User: The target is an HTH asnC-type domain-containing protein from Pseudomonadota.

Target sequence: MAERIKRLQESGVIEAYTVRINPAALGMKLSAWLRIRPVPGQLAVVAEIIRDLPEIAQCDRVTGEDCFIALAHVGSVAELERVIDRIIPFAMTNTAIIQSSPVVARSPLAAVKHRA

Starting antibody Fv, numbered sequentially along each chain: VH: QVHLEESGGGLVKPGGSLRLSCVASGFTFSDYDMSWIRQAPGKGLEWLSYIRKDGRTISNADSMKGRFTISRDNARSSLYLQVHSLRVEDTAVYYCARGPSPGRYDPFAYSHWGQGTLVTVSS VL: QSALTQPPSASGTPGQRVTISCSGSSSSARIILVHWYQQLPGTAPKLLIYSNDQRPSGVPDRFSGSRSGTSASLAISGLRSEDEADYYCAALNIRSWQAVFGTGTKVTVL

Predicted structure:
């Protein structure tokens, strides 16, 4: 058992072990996706700012316009506004409040089996 | 020409209060974030407080919380700092400073400063 | 908020290059955007460099700034007697939305 898991780690298939945390249990009952478009010339600064915001659980730079898409968890609308206020001096933002999550983050292995 | 003029300093006893004022001219005051900074004699600069151009956001240094209150009156082009419970350590020159030009997104780059008003706290 | 650390003094002869460091402690705010101020004796501070490396109009190009990792630097090339002043860095703590100044550096022209 331990030897099989170790081989998967060494091959790079398993990147890490972690836990999934329920944000609502920590009092973070509001979640949002933020689309963040840096002002020209501010991309690197905005990336550094986002890294320094603990409310941001995930952030990816996406193709198309120079844009970040970020996932925030907060306890209130006021807290979300404060997070956005840290970013908007350097970027335009668009906020989408999450109503529900039909799929939560899951293993990509299910998609691999469809082709076998 | 951009001008900022502080007033309201002077000699006060420990435990006293003062209201510092900064009158702005030569620019549209309501377009700019403002701050107060102080400098004790022979010492460095110390940031005290910030207020956003619309007055909706205020930030204060931790050491000044509860004793200093920043406010602004955009109709009078004026910035204020109400200081309470003054201590000898509060002896300093108090500066008002203008935040960045519109279209710049660094709220703490102070492009223009007043000449300061001296507050002396002594028994 | 801990002040940003600067050397207390720096010196050079006319024409030399002088550099001034500015760093945060491991327990203080990250340095992302750094501003530099010059304070001539008996005067209010003047903005010298903003946003790490930008010069306001009217500031000579012999003043330059840079930032790398957790520290920033001001350079004065072609040092002149009128550059004898106190120099302060400043940065914004993004999490707290508070500014912090450096401890200051007195530049002496020999």

Model: All structures and changes in binding discussed here are computed predictions, not laboratory measurements.

User: What does the first trial, VL R30I, do?

Model: Predicted affinity is lower than for the starting design. VL R30, in CDR-L1, forms a salt bridge with target D52, which isoleucine cannot make. That loss is the likely cause, though the variant has no reliable pose to inspect.

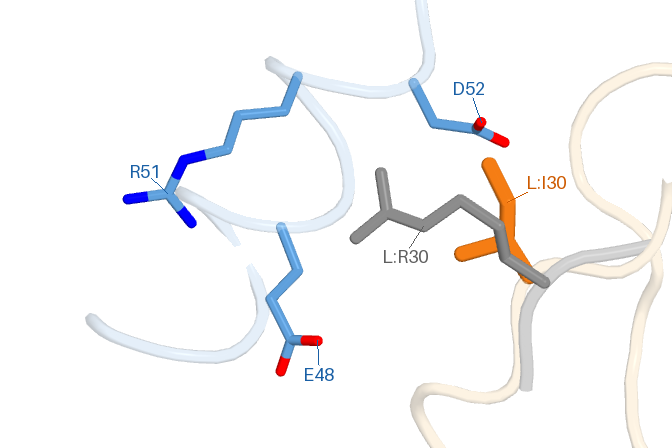
VL R30I is overlaid on the earlier pose, with the old side chain gray, the new one orange, and target E48, R51 and D52 blue. Here and below, any dashes link polar atoms that lie close in one sampled model; the text goes by what most predictions agree on, which may be fewer bonds.

User: What about VL R30H + VL I94E?

Model: The pair ranks far lower, and its placement is uncertain. Histidine is mostly neutral, a poor substitute in the bridge to target D52. VL I94, in CDR-L3, rests against target I49 and R86 and makes a backbone hydrogen bond to R86, so glutamate would bring charge to a partly hydrophobic spot. Either replacement could be responsible.

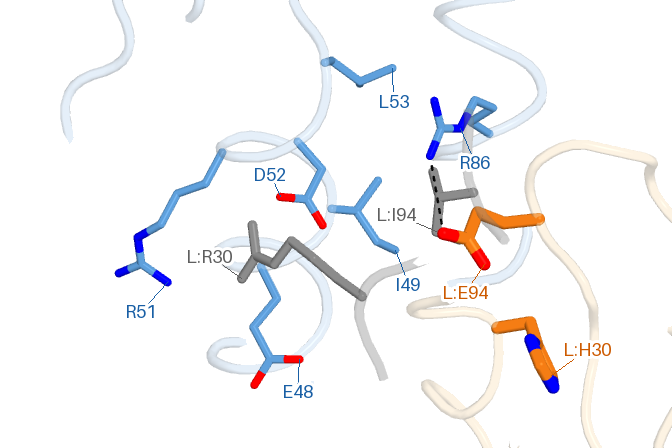
VL R30H + VL I94E is shown with target E48, I49, D52, L53 and R86.

User: And VL W97R?

Model: It underperforms by a wide margin in silico. VL W97, in CDR-L3, lies against target R86 and P89. The new contacts are unclear, but arginine gives up the broad ring and may be repelled by target R86.

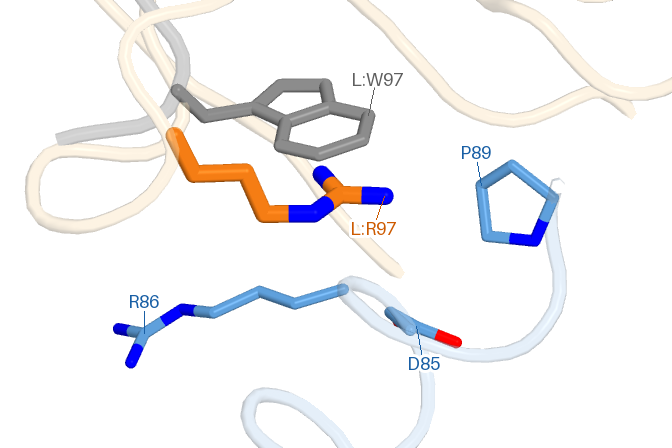
VL W97R appears beside target D85, R86 and P89.

User: How does VL R95Q fare?

Model: It ranks lower. VL R95, in CDR-L3, holds target D52 through a salt bridge, close packing and a hydrogen bond to its backbone. The variant is not placed reliably, but glutamine can still donate hydrogen bonds, so arginine's charge or reach probably matters.

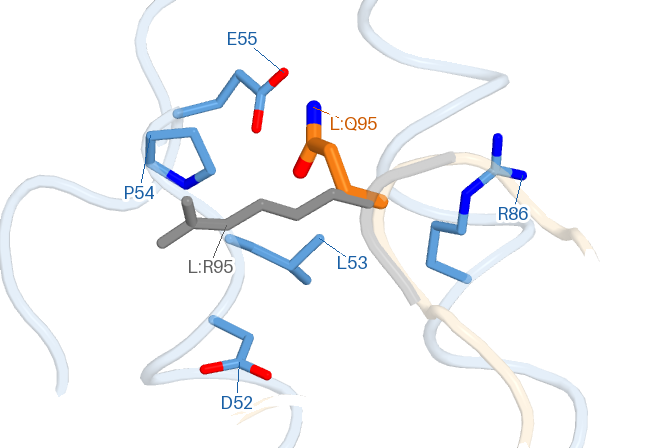
VL R95Q is drawn with target D52, L53, P54, E55 and R86.

User: What happens with VH D106R + VL R30M + VL W97Y?

Model: Predicted affinity is much lower, with no dependable pose. VH D106, in CDR-H3, only grazes target F90 before its charge is reversed. Methionine cannot form the salt bridge to target D52, and tyrosine offers target R86 and P89 a smaller ring. These effects cannot be separated.

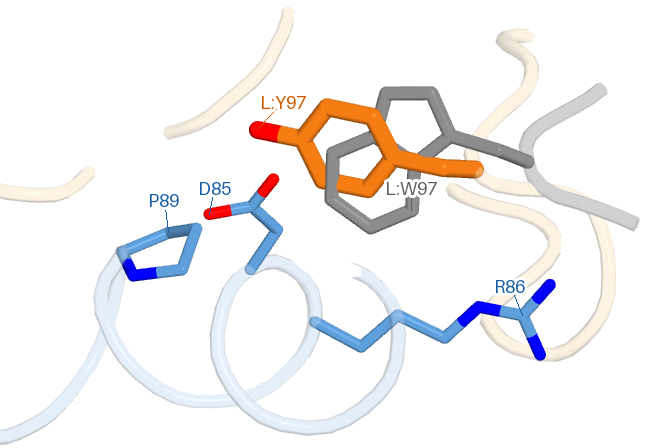
VL W97Y is shown near target D85, R86 and P89.

User: And VH Y105W + VL I94T + VL R95I?

Model: This trial ranks far lower. VH Y105, in CDR-H3, lightly touches target P89 and F90, and tryptophan adds bulk there. Threonine offers target I49 less hydrophobic surface, while isoleucine removes a charge paired with target D52. Any of these may contribute, as the new arrangement is unresolved.

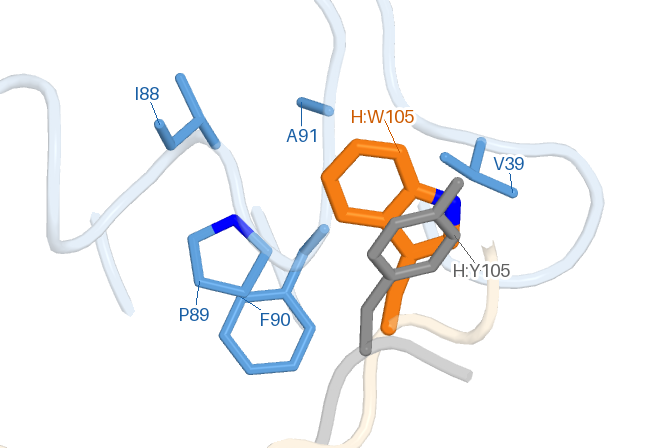
VH Y105W appears with target V39, I88, P89, F90 and A91.

User: What does VL W97F do?

Model: It underperforms in silico, so the start remains the best design so far. Phenylalanine's contacts are uncertain, but it costs less than arginine does. This suggests that target R86 and P89 favor an aromatic partner, preferably the larger tryptophan.

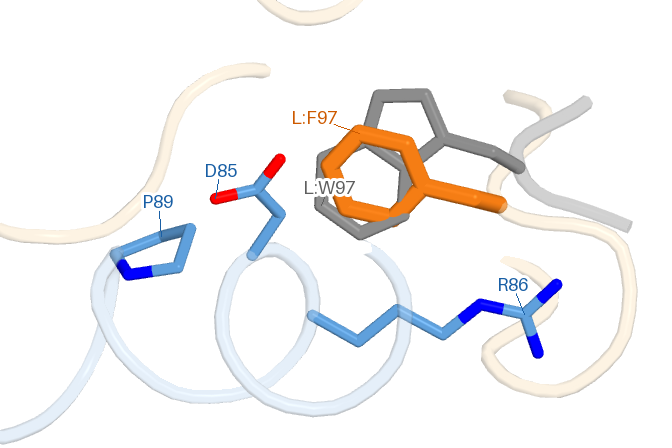
VL W97F is drawn beside target D85, R86 and P89.

User: How about VH R104P + VL S51I?

Model: Predicted affinity is higher, and this becomes the best design so far. Neither original residue contacts the target consistently. Now VH P104, in CDR-H3, sits against target V39 and P89, while VL I51, in CDR-L2, brushes target Q42, V45 and F90. VH Y105 gains a backbone-to-backbone hydrogen bond with target P89, and VL I32 trades contact with target I49 for D52. Both replacements plausibly suit this largely nonpolar patch, though neither is tested alone.

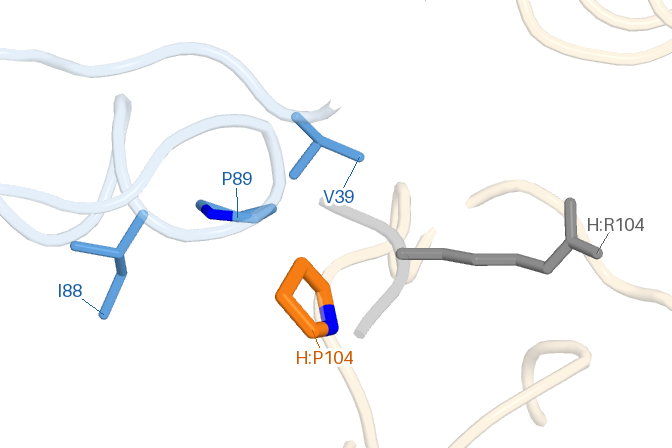
VH R104P is shown with target V39, I88 and P89, with the old binder overlaid on the new pose.

User: From there, what does VH R52Y + VL L33F do?

Model: It ranks far lower and cannot be positioned with confidence. VH R52, in CDR-H2, forms salt bridges with target E81 and D85, while VL L33, in CDR-L1, lies against target V45 and F90. Tyrosine removes the charge, and phenylalanine may crowd the hydrophobic contact.

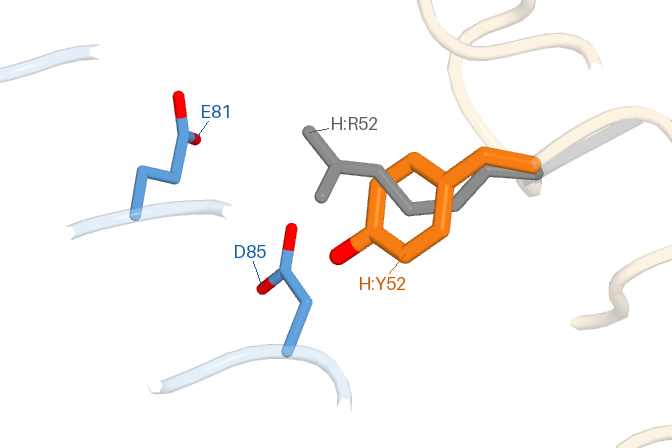
VH R52Y is overlaid on the earlier pose beside target E81 and D85.

User: And VH D106Y + VL I51N + VL R95V?

Model: The combination underperforms heavily in silico. In the best design so far, VH D106 rests on target F90, VL I51 skims the same patch, and VL R95 engages target D52 and P54. With no trustworthy new pose, added bulk, added polarity and the lost salt bridge all remain possible causes.

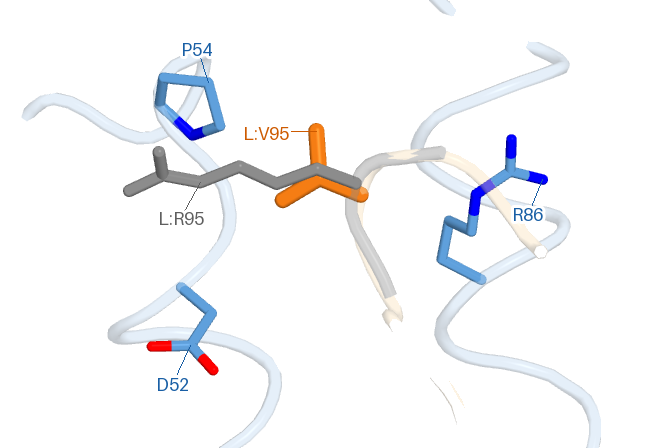
VL R95V appears with target D52, P54 and R86.

User: What comes of VH R52S + VH Y105P?

Model: Predicted affinity is lower, and the binding geometry is unclear. Serine cannot keep the salt bridges to target E81 and D85. Proline restricts the backbone and lacks an amide hydrogen, so it may disrupt the hydrogen bond between VH Y105 and target P89.

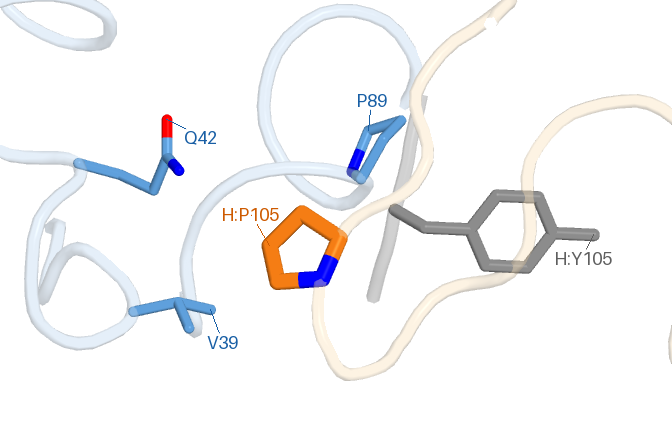
VH Y105P is drawn with target V39, Q42 and P89.

User: How does VL I94L + VL R95H compare?

Model: It ranks much lower. VL I94 fits against target I49, L53 and R86, where leucine's different branching may sit less well. Histidine probably loses the salt bridge from VL R95 to target D52. No reliable pose emerges to distinguish these explanations.

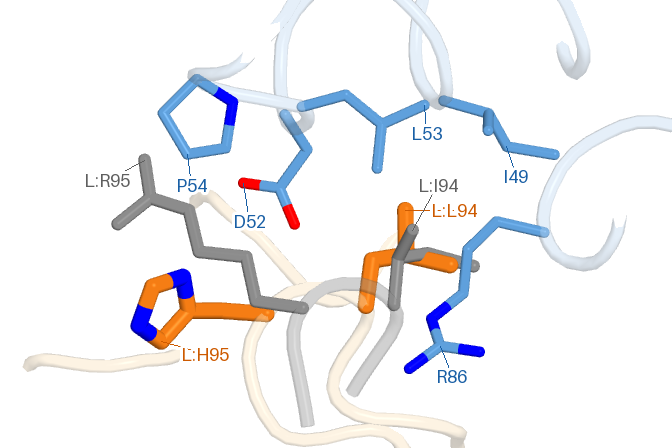
VL I94L + VL R95H is overlaid on the earlier pose with target I49, D52, L53, P54 and R86.

User: What about VL L33V?

Model: It outperforms the best design so far in silico and is carried forward. Leucine contacts target V45 and F90, whereas valine keeps only F90, and neighboring VL I32 regains target I49. The smaller side chain may let CDR-L1 settle better. That fits the poor result with phenylalanine, although that trial includes another replacement.

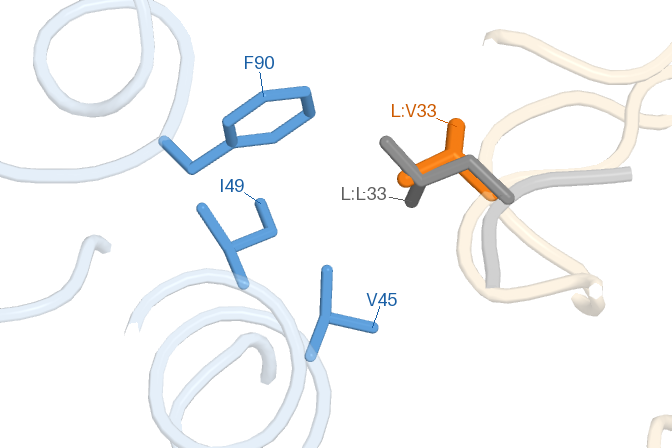
VL L33V is shown beside target V45, I49 and F90.

User: And VH P104R + VL I51F?

Model: Predicted affinity is lower, so neither is kept. VH P104 by now only grazes target V39, I88 and P89, and arginine retains just a light touch on P89. At VL 51, both side chains lie against target Q42, V45 and F90. VH P107 loses its contact with target P89, hinting that VH P104 helps shape the loop, though the bulkier VL F51 could also be responsible.

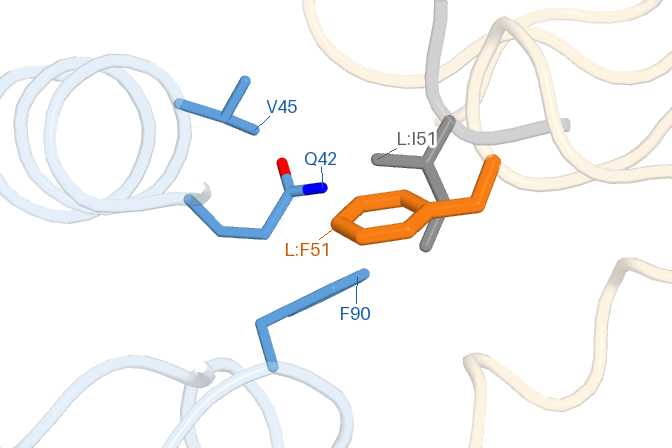
VL I51F appears with target Q42, V45 and F90.

User: What does VH P102T + VH G103P + VH Y105T do?

Model: This trial ranks higher, and all three CDR-H3 replacements are kept. VH 102 has no consistent target contact before or after. VH P103 meets target V39, where glycine has no lasting contact, and VH P104 now rests against target Q42. VH T105 preserves the backbone hydrogen bond with target P89, which evidently needs no aromatic ring. A better-shaped loop may explain the gain, but no single replacement can be credited.

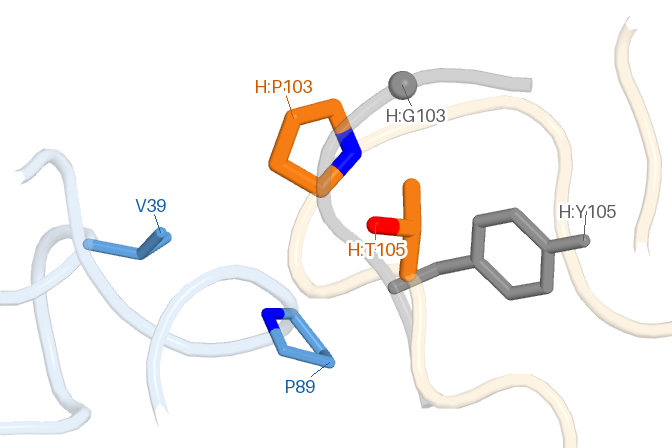
VH G103P + VH Y105T is drawn with target V39 and P89.

User: Which design is best overall?

Model: The design from that last trial, which ranks far higher than the start and has a confidently predicted interface. It carries VH P102T + VH G103P + VH R104P + VH Y105T + VL L33V + VL S51I.

Final design: VH: QVHLEESGGGLVKPGGSLRLSCVASGFTFSDYDMSWIRQAPGKGLEWLSYIRKDGRTISNADSMKGRFTISRDNARSSLYLQVHSLRVEDTAVYYCARGPSTPPTDPFAYSHWGQGTLVTVSS VL: QSALTQPPSASGTPGQRVTISCSGSSSSARIIVVHWYQQLPGTAPKLLIYINDQRPSGVPDRFSGSRSGTSASLAISGLRSEDEADYYCAALNIRSWQAVFGTGTKVTVL

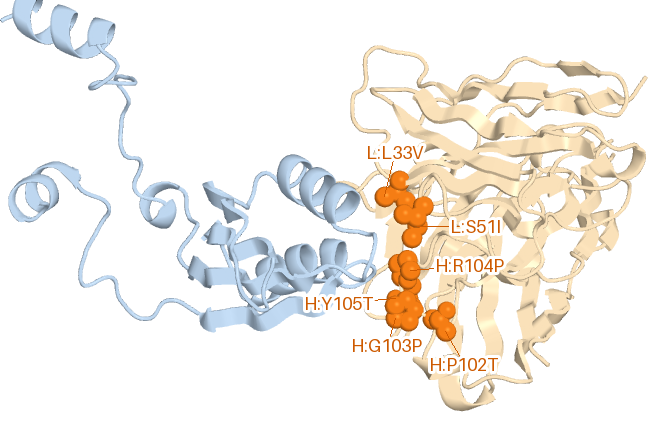
The final complex shows the target in pale blue and the binder in pale orange, with side chains that differ from the start as orange spheres.

User: What does this target want from a binder?

Model: The predictions favor arginines facing its acidic helix residues. VL R30 and VL R95 pair with target D52, and a neutral replacement at either lowers predicted affinity. VH R52 pairs with target E81 and D85, though it is only replaced in combinations, and the untested VL R67 pairs with target E48.

They also favor well-fitted nonpolar side chains: tryptophan at VL 97 against target R86 and P89, isoleucines at VL 32 and VL 94 around target I49, and a compact valine at VL 33 with isoleucine at VL 51 against target F90. The favored CDR-H3 places prolines at VH 103, 104 and 107 against target V39, Q42 and P89, rests VH D106 on target F90, and keeps the backbone hydrogen bond from VH 105 to target P89.

The predictions argue against removing the salt bridges to target D52, or putting a smaller ring or a positive charge at VL 97. Less certainly, since the evidence comes from combined replacements, they disfavor polar residues at VL 94, aromatic bulk at VL 33 or VL 51, and proline at VH 105.